Reshaping a nanobody against a bacterial HPt domain

The starting design is a 116-residue nanobody (VHH) that sits against a mostly helical face of its target, a bacterial HPt domain-containing protein. All structures and binding outcomes here are computed, and none has been measured.

Target sequence: MSELLKQKLKENGADVEGTLHRFMNNDALFLKFILKFKDDQNYAILKKHLDEKNYEEAFKAAHTLKGVSANLGLNPIFDRASAVTELLRGKDASEVDAAKVEEEKNALEAAYKLFIQIIEENA

Starting nanobody: QLQLVESGGGLVQAGGSLRLSCTASGSALDMGWFRQGPGKEREFVAVIYPVFDFAYYVDSVKGRFTISRDNAKNTLYLQMNSLKSEDTAVYYCAARTLSNVNHWYWGKGTRVTVSS

Numbering runs sequentially along each chain and follows no antibody scheme. Residues belong to the binder unless marked as the target's.

Y49, R96, V101 and N102 gather around target R22. Nearby, F44 and Y56 rest on target M24, while F52 and F54 meet target F33. D30 and the backbone of V51 hydrogen-bond to target N71, L29 lies across target G67, A70 and N71, and L98 touches target F78. Each candidate is built on the best design so far and compared with it.

How does D30Y rate as a change to the nanobody's binding?

Result: Very harmful, by prediction. D30 hydrogen-bonds to target N71, and with tyrosine there the binder has no reliable placement. The ring is probably too bulky for a site that suits a short polar side chain.

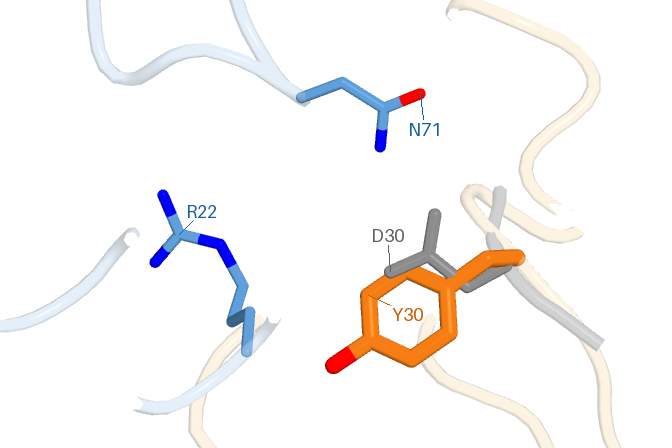
D30Y is overlaid on the earlier pose near target R22 and N71, with the old side chain gray, the new one orange and target residues blue. Each close-up shows one of several predicted models, with close polar atoms joined by dashes; the discussion ignores those that don't recur across predictions.

Which binds the target more tightly, the V101W candidate or the best design so far?

Result: The best design so far is predicted to. Tryptophan keeps valine's contact with target R22 and reaches target A70 and F78, but N102 loses its hydrogen bond to target R22 and binder L29 leaves target N71. The large ring may gain its contacts by disturbing its neighbors.

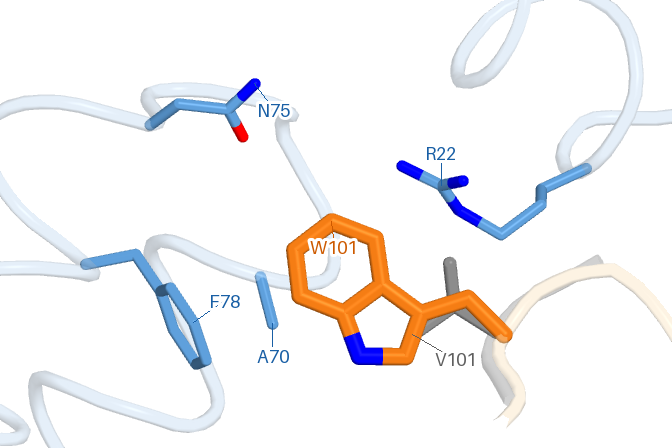
V101W is shown with target R22, A70, N75 and F78.

Does F52R cost anything in binding?

Result: Yes, much of the predicted binding is lost. F52 lies against target F33, K36 and D40, whereas the arginine candidate finds no convincing fit. A charged group is presumably a poor replacement for a nonpolar ring beside target F33.

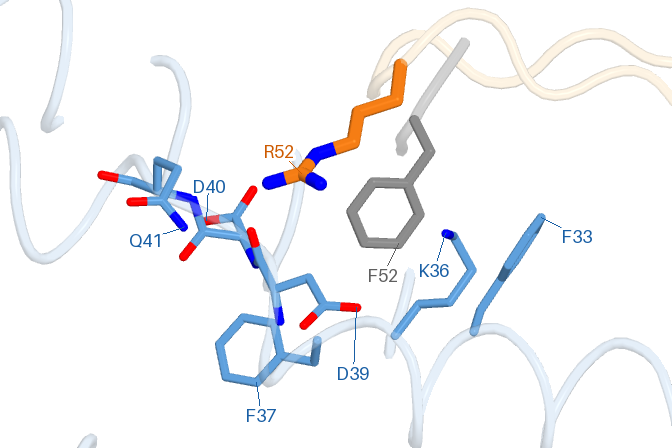
F52R is overlaid on the earlier pose near target F33, K36 and D40.

If Y49H goes into the binder, is the complex more or less stable?

Result: Far less stable, as modelled. Y49 hydrogen-bonds to the backbone of target R22 and leans on target F23. With histidine the binder cannot be placed with any certainty, perhaps because the shorter side chain cannot do both jobs.

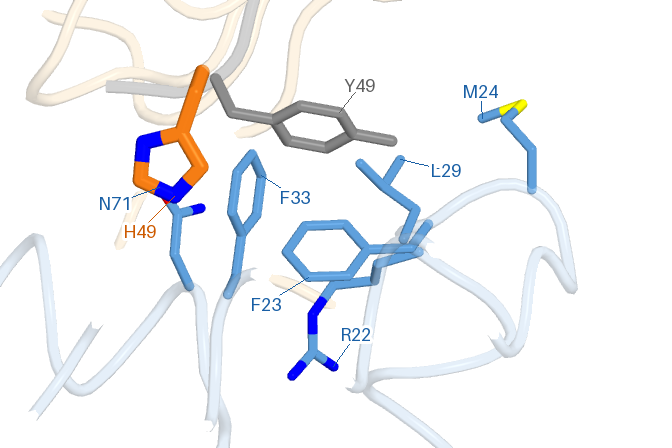
Y49H is overlaid on the earlier pose near target R22, F23 and M24.

Before R96K goes on the order sheet, does it hurt binding?

Result: Yes, predicted binding suffers badly. R96 rests against target R22 and hydrogen-bonds to its backbone, and the lysine candidate has no dependable pose. The design as it stands may rely on that arginine's hydrogen bond.

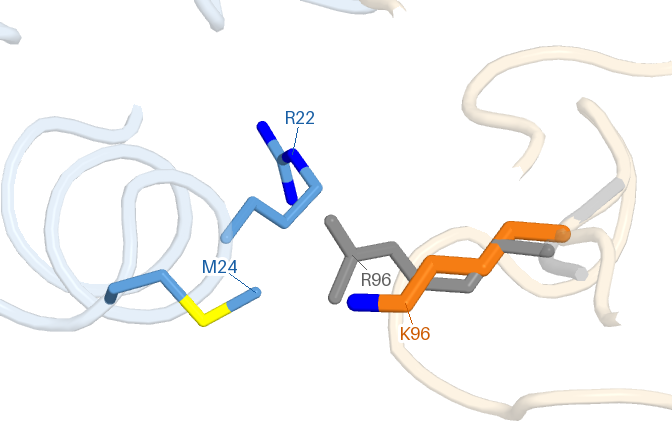
R96K is shown with target R22 and M24.

How does binding shift, if at all, with Y56H+R96Q?

Result: It shifts sharply downward in the prediction. Y56 covers target M24 and L29 and hydrogen-bonds to target N26, while R96 holds the backbone of target R22. No trustworthy arrangement emerges with both replaced, and neither substitution can be blamed separately.

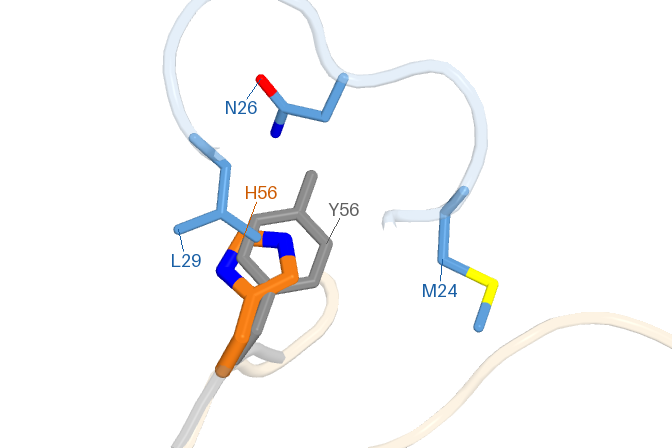
Y56H is shown with target M24, N26 and L29.

How does Y56K rate as a modification?

Result: Most likely harmful to computed binding. Lysine still touches target M24 but gives up the contact with target L29 and the hydrogen bond to target N26. Binder L29 also slips off target N71. Tyrosine seems to suit this patch by offering both a broad ring and a polar tip.

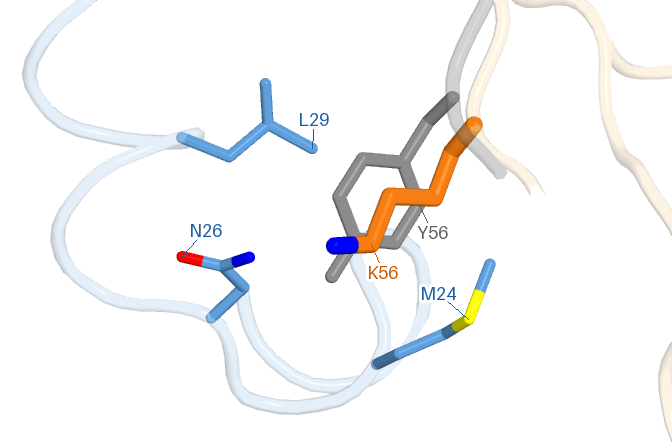
Y56K appears beside target M24, N26 and L29.

Between the W104Y candidate and the best design so far, which binds more tightly?

Result: The best design so far, by a wide predicted margin. W104 only grazes target M24, yet tyrosine leaves the binder without a clear docking position. The contacts do not explain so large an effect.

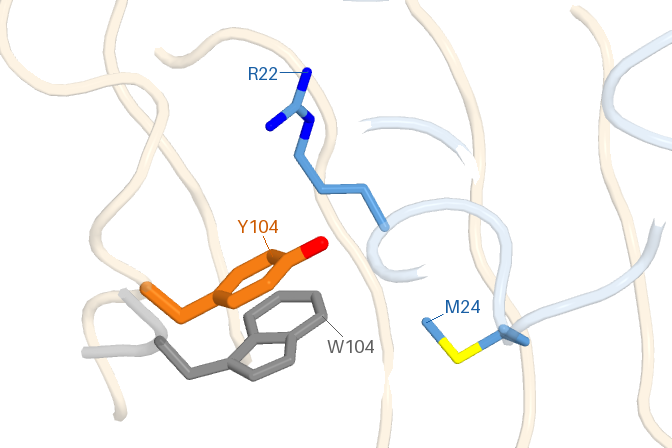
W104Y is shown with target R22 and M24.

Is there any binding cost to D30N+S99R?

Result: No, predicted binding improves, and both substitutions are carried forward. N30 keeps the hydrogen bond to target N71, and position 99 has no lasting target contact as either serine or arginine.

Nearby, V51 gains target G67 but leaves target N71 and L72, losing its backbone hydrogen bond, while F52 picks up target V68 and N71. This repacking or the more positive charge could be helping, but the credit cannot be divided between the substitutions.

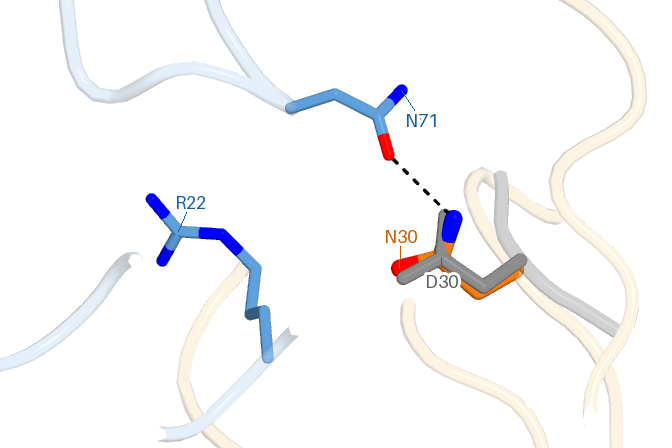
D30N is shown with target R22 and N71.

With L29M in the binder, is the complex more or less stable?

Result: More stable, by prediction, so M29 is kept. Methionine lies on target A70 and N71, as leucine does just before the change. Its flexible chain may fit the helix surface more comfortably, though the unchanged partners leave the reason open.

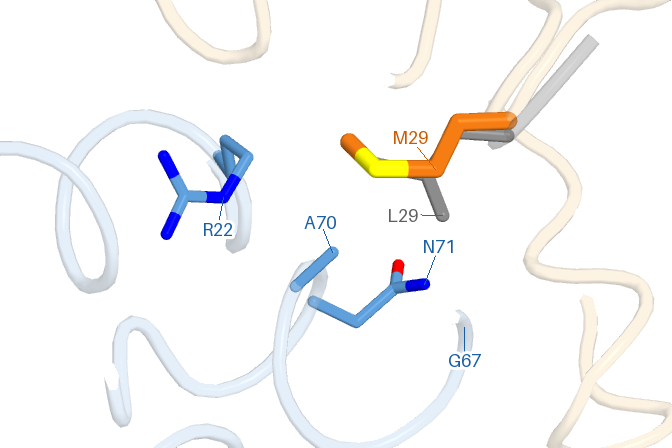
Binder L29M appears beside target R22, G67, A70 and N71.

Would ordering the binder with P50I hurt its binding?

Result: No, it is predicted to help, and I50 joins the design. Neither proline nor isoleucine makes steady contact with the target, and elsewhere F52 loses a contact with target F23. The contacts do not account for the gain, although removing proline might relax the loop that carries Y49 and F52.

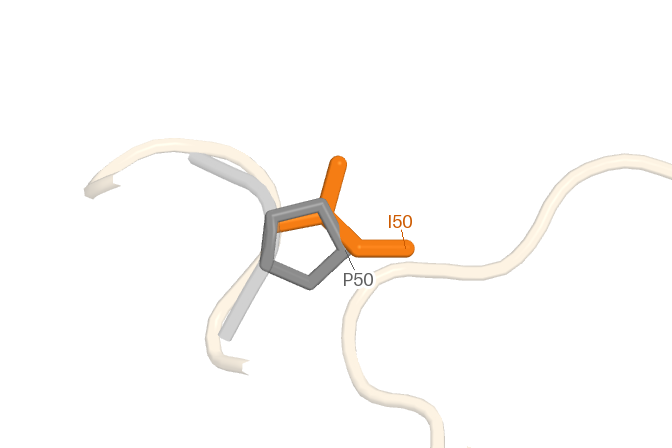
P50I is shown with no target residue close enough to draw.

Which way, if any, does F52V move binding?

Result: Downward, as computed. F52 now spans target F33, V68, N71 and L72, of which valine retains only F33. Valine is nonpolar but appears too short to fill this patch.

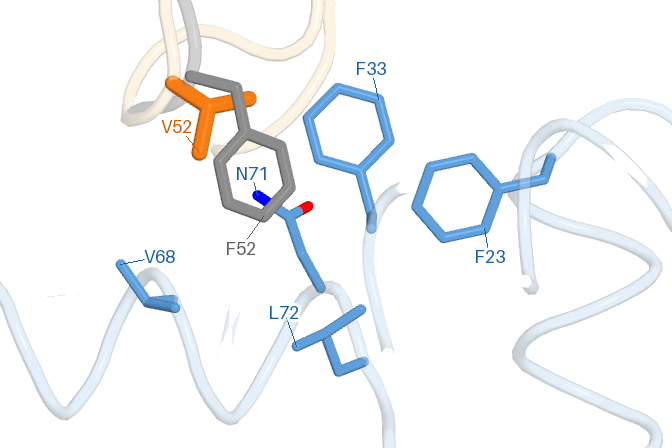
F52V is shown with target F23, F33, V68, N71 and L72.

How does R96K rate when made on the present design?

Result: Most likely neutral for predicted binding, and R96 stays. Lysine still lies against target R22, with like charges close together, but loses the hydrogen bond to its backbone. The backbone of V101 gains a hydrogen bond to target R22, which may compensate. This substitution is very damaging in the starting design, so its effect evidently depends on the surrounding sequence.

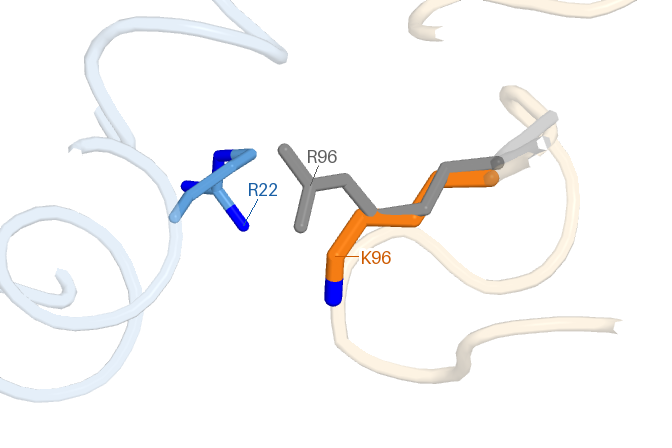
R96K appears beside target R22.

Which holds the target more tightly, the N30R candidate or the best design so far?

Result: The best design so far is expected to, by a long way. N30 hydrogen-bonds to target N71, while arginine yields no credible complex. Excess length is a plausible cause, and would echo the outcome with tyrosine.

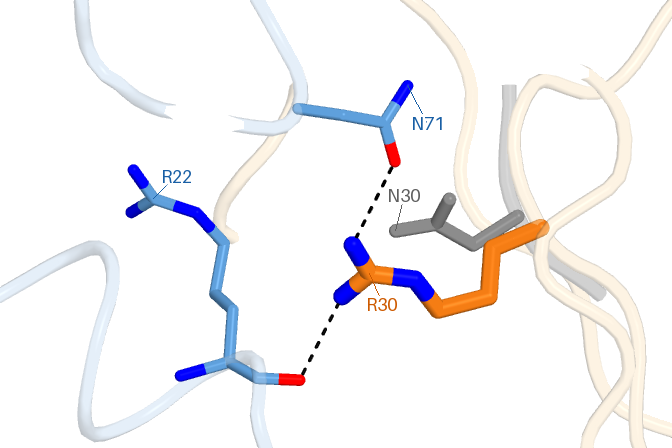
N30R is shown with target R22 and N71.

Does M29L+R96Q give up any binding?

Result: No, predicted binding holds about level, and the pair is not adopted. Leucine touches target G67 and N71 where methionine touches target A70 and N71. Glutamine stays against target R22 without arginine's hydrogen bond, and the V101 backbone again bonds to that target residue. The separate effects could be small or could offset each other.

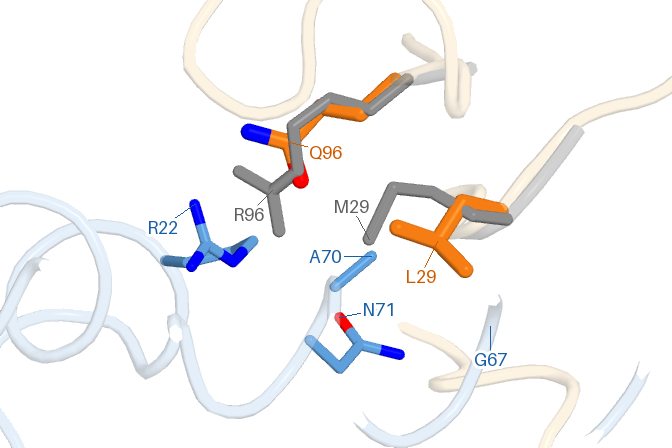
M29L+R96Q is shown with target R22, G67, A70 and N71.

Would N30Y make the complex more or less stable?

Result: Much less stable, in the model. Asparagine's hydrogen bond to target N71 gives way to a candidate with no settled position. Tyrosine fares badly here in both backgrounds, which supports the idea of a size limit.

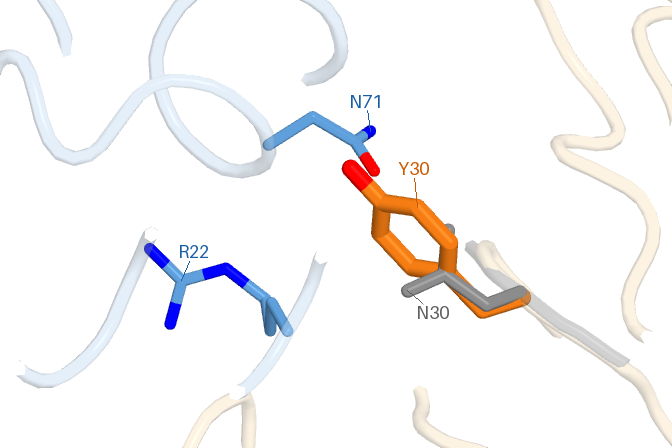
N30Y is overlaid on the earlier pose near target R22 and N71.

Before Y49E+L98W is ordered, does it harm binding?

Result: Yes, computed binding falls steeply. Y49 lies on target R22 and F23 and bonds to the backbone of the former, while L98 now touches target K66. The candidate cannot be docked reliably. The Y49H outcome makes the loss of tyrosine a suspect, but L98W may contribute too.

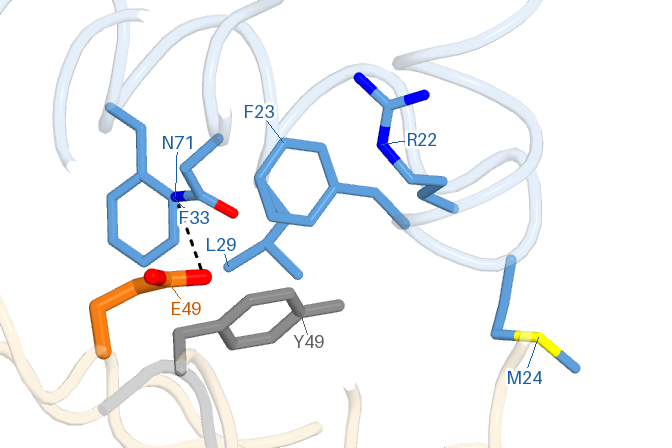
Y49E is shown with target R22, F23 and M24.

What shift in binding, if any, comes with L98F?

Result: Essentially none is predicted, so L98 remains. Phenylalanine keeps the contact with target K66 and extends to target G67, A70 and F78. Touching more of this surface brings no evident benefit.

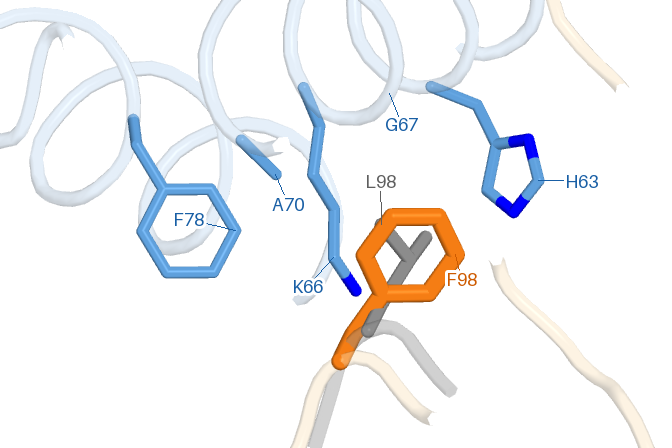
L98F appears beside target H63, K66, G67, A70 and F78.

How does F52L rate as a change to binding?

Result: Neutral, most likely, according to the prediction, and F52 is retained. Leucine keeps target F33, V68 and N71 and trades target L72 for F23. Taken with valine and arginine, this suggests that nonpolar bulk matters more here than an aromatic ring.

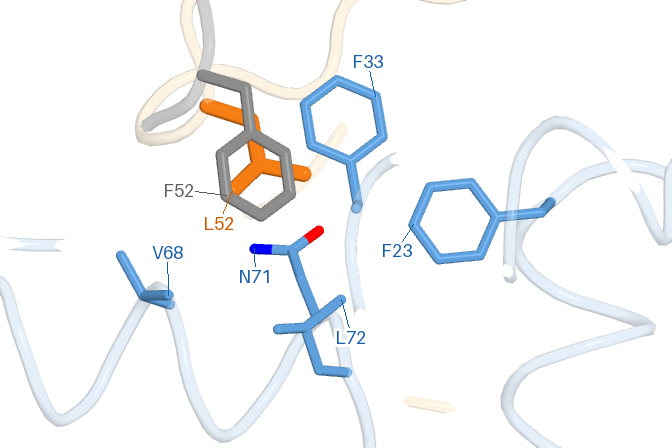
F52L is shown with target F23, F33, V68, N71 and L72.

The best design overall carries L29M+D30N+P50I+S99R. It is predicted to bind far better than the starting nanobody, and its interface is modelled with confidence.

Final nanobody: QLQLVESGGGLVQAGGSLRLSCTASGSAMNMGWFRQGPGKEREFVAVIYIVFDFAYYVDSVKGRFTISRDNAKNTLYLQMNSLKSEDTAVYYCAARTLRNVNHWYWGKGTRVTVSS

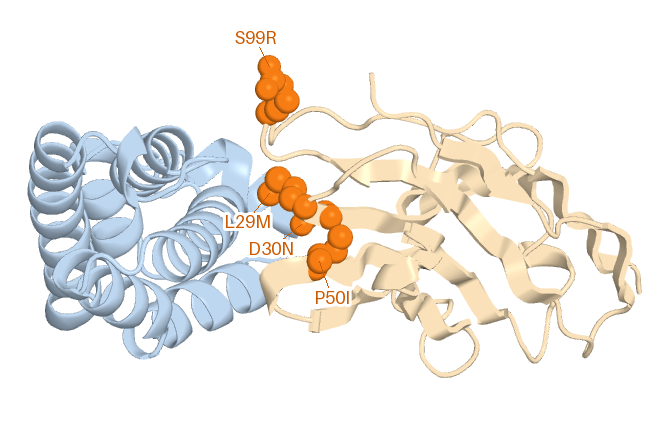
The whole final complex shows the target in pale blue and the binder in pale orange, with side chains that differ from the start as orange spheres.

The predictions favor a binder that grips target R22 and N71 with hydrogen bonds and covers the nonpolar surface nearby. Position 30 does best with a short polar side chain for target N71, asparagine in the final design, with methionine beside it at 29. Tyrosine is preferred at 49, facing target R22 and F23, and at 56, facing target M24, N26 and L29, probably because it can pack and hydrogen-bond at once. Position 52 calls for a sizeable nonpolar residue, phenylalanine or leucine, against target F33 and V68.

R96, V101 and N102 surround target R22, with N102 also bonding to target D15, and position 96 tolerates lysine in the improved design but not in the starting one. Leucine and phenylalanine serve about equally at 98. F34 and F44 on target M24, and F54 on target L29 and F33, add nonpolar cover, though no candidate varies them. Positions with little or no target contact matter as well, with isoleucine favored over proline at 50 and tryptophan over tyrosine at 104.

The predictions argue against large side chains at 30, tryptophan at 101, arginine or valine at 52, and the tested replacements for tyrosine at 49 and 56. They also give no reason to add bulk simply to touch more of the target.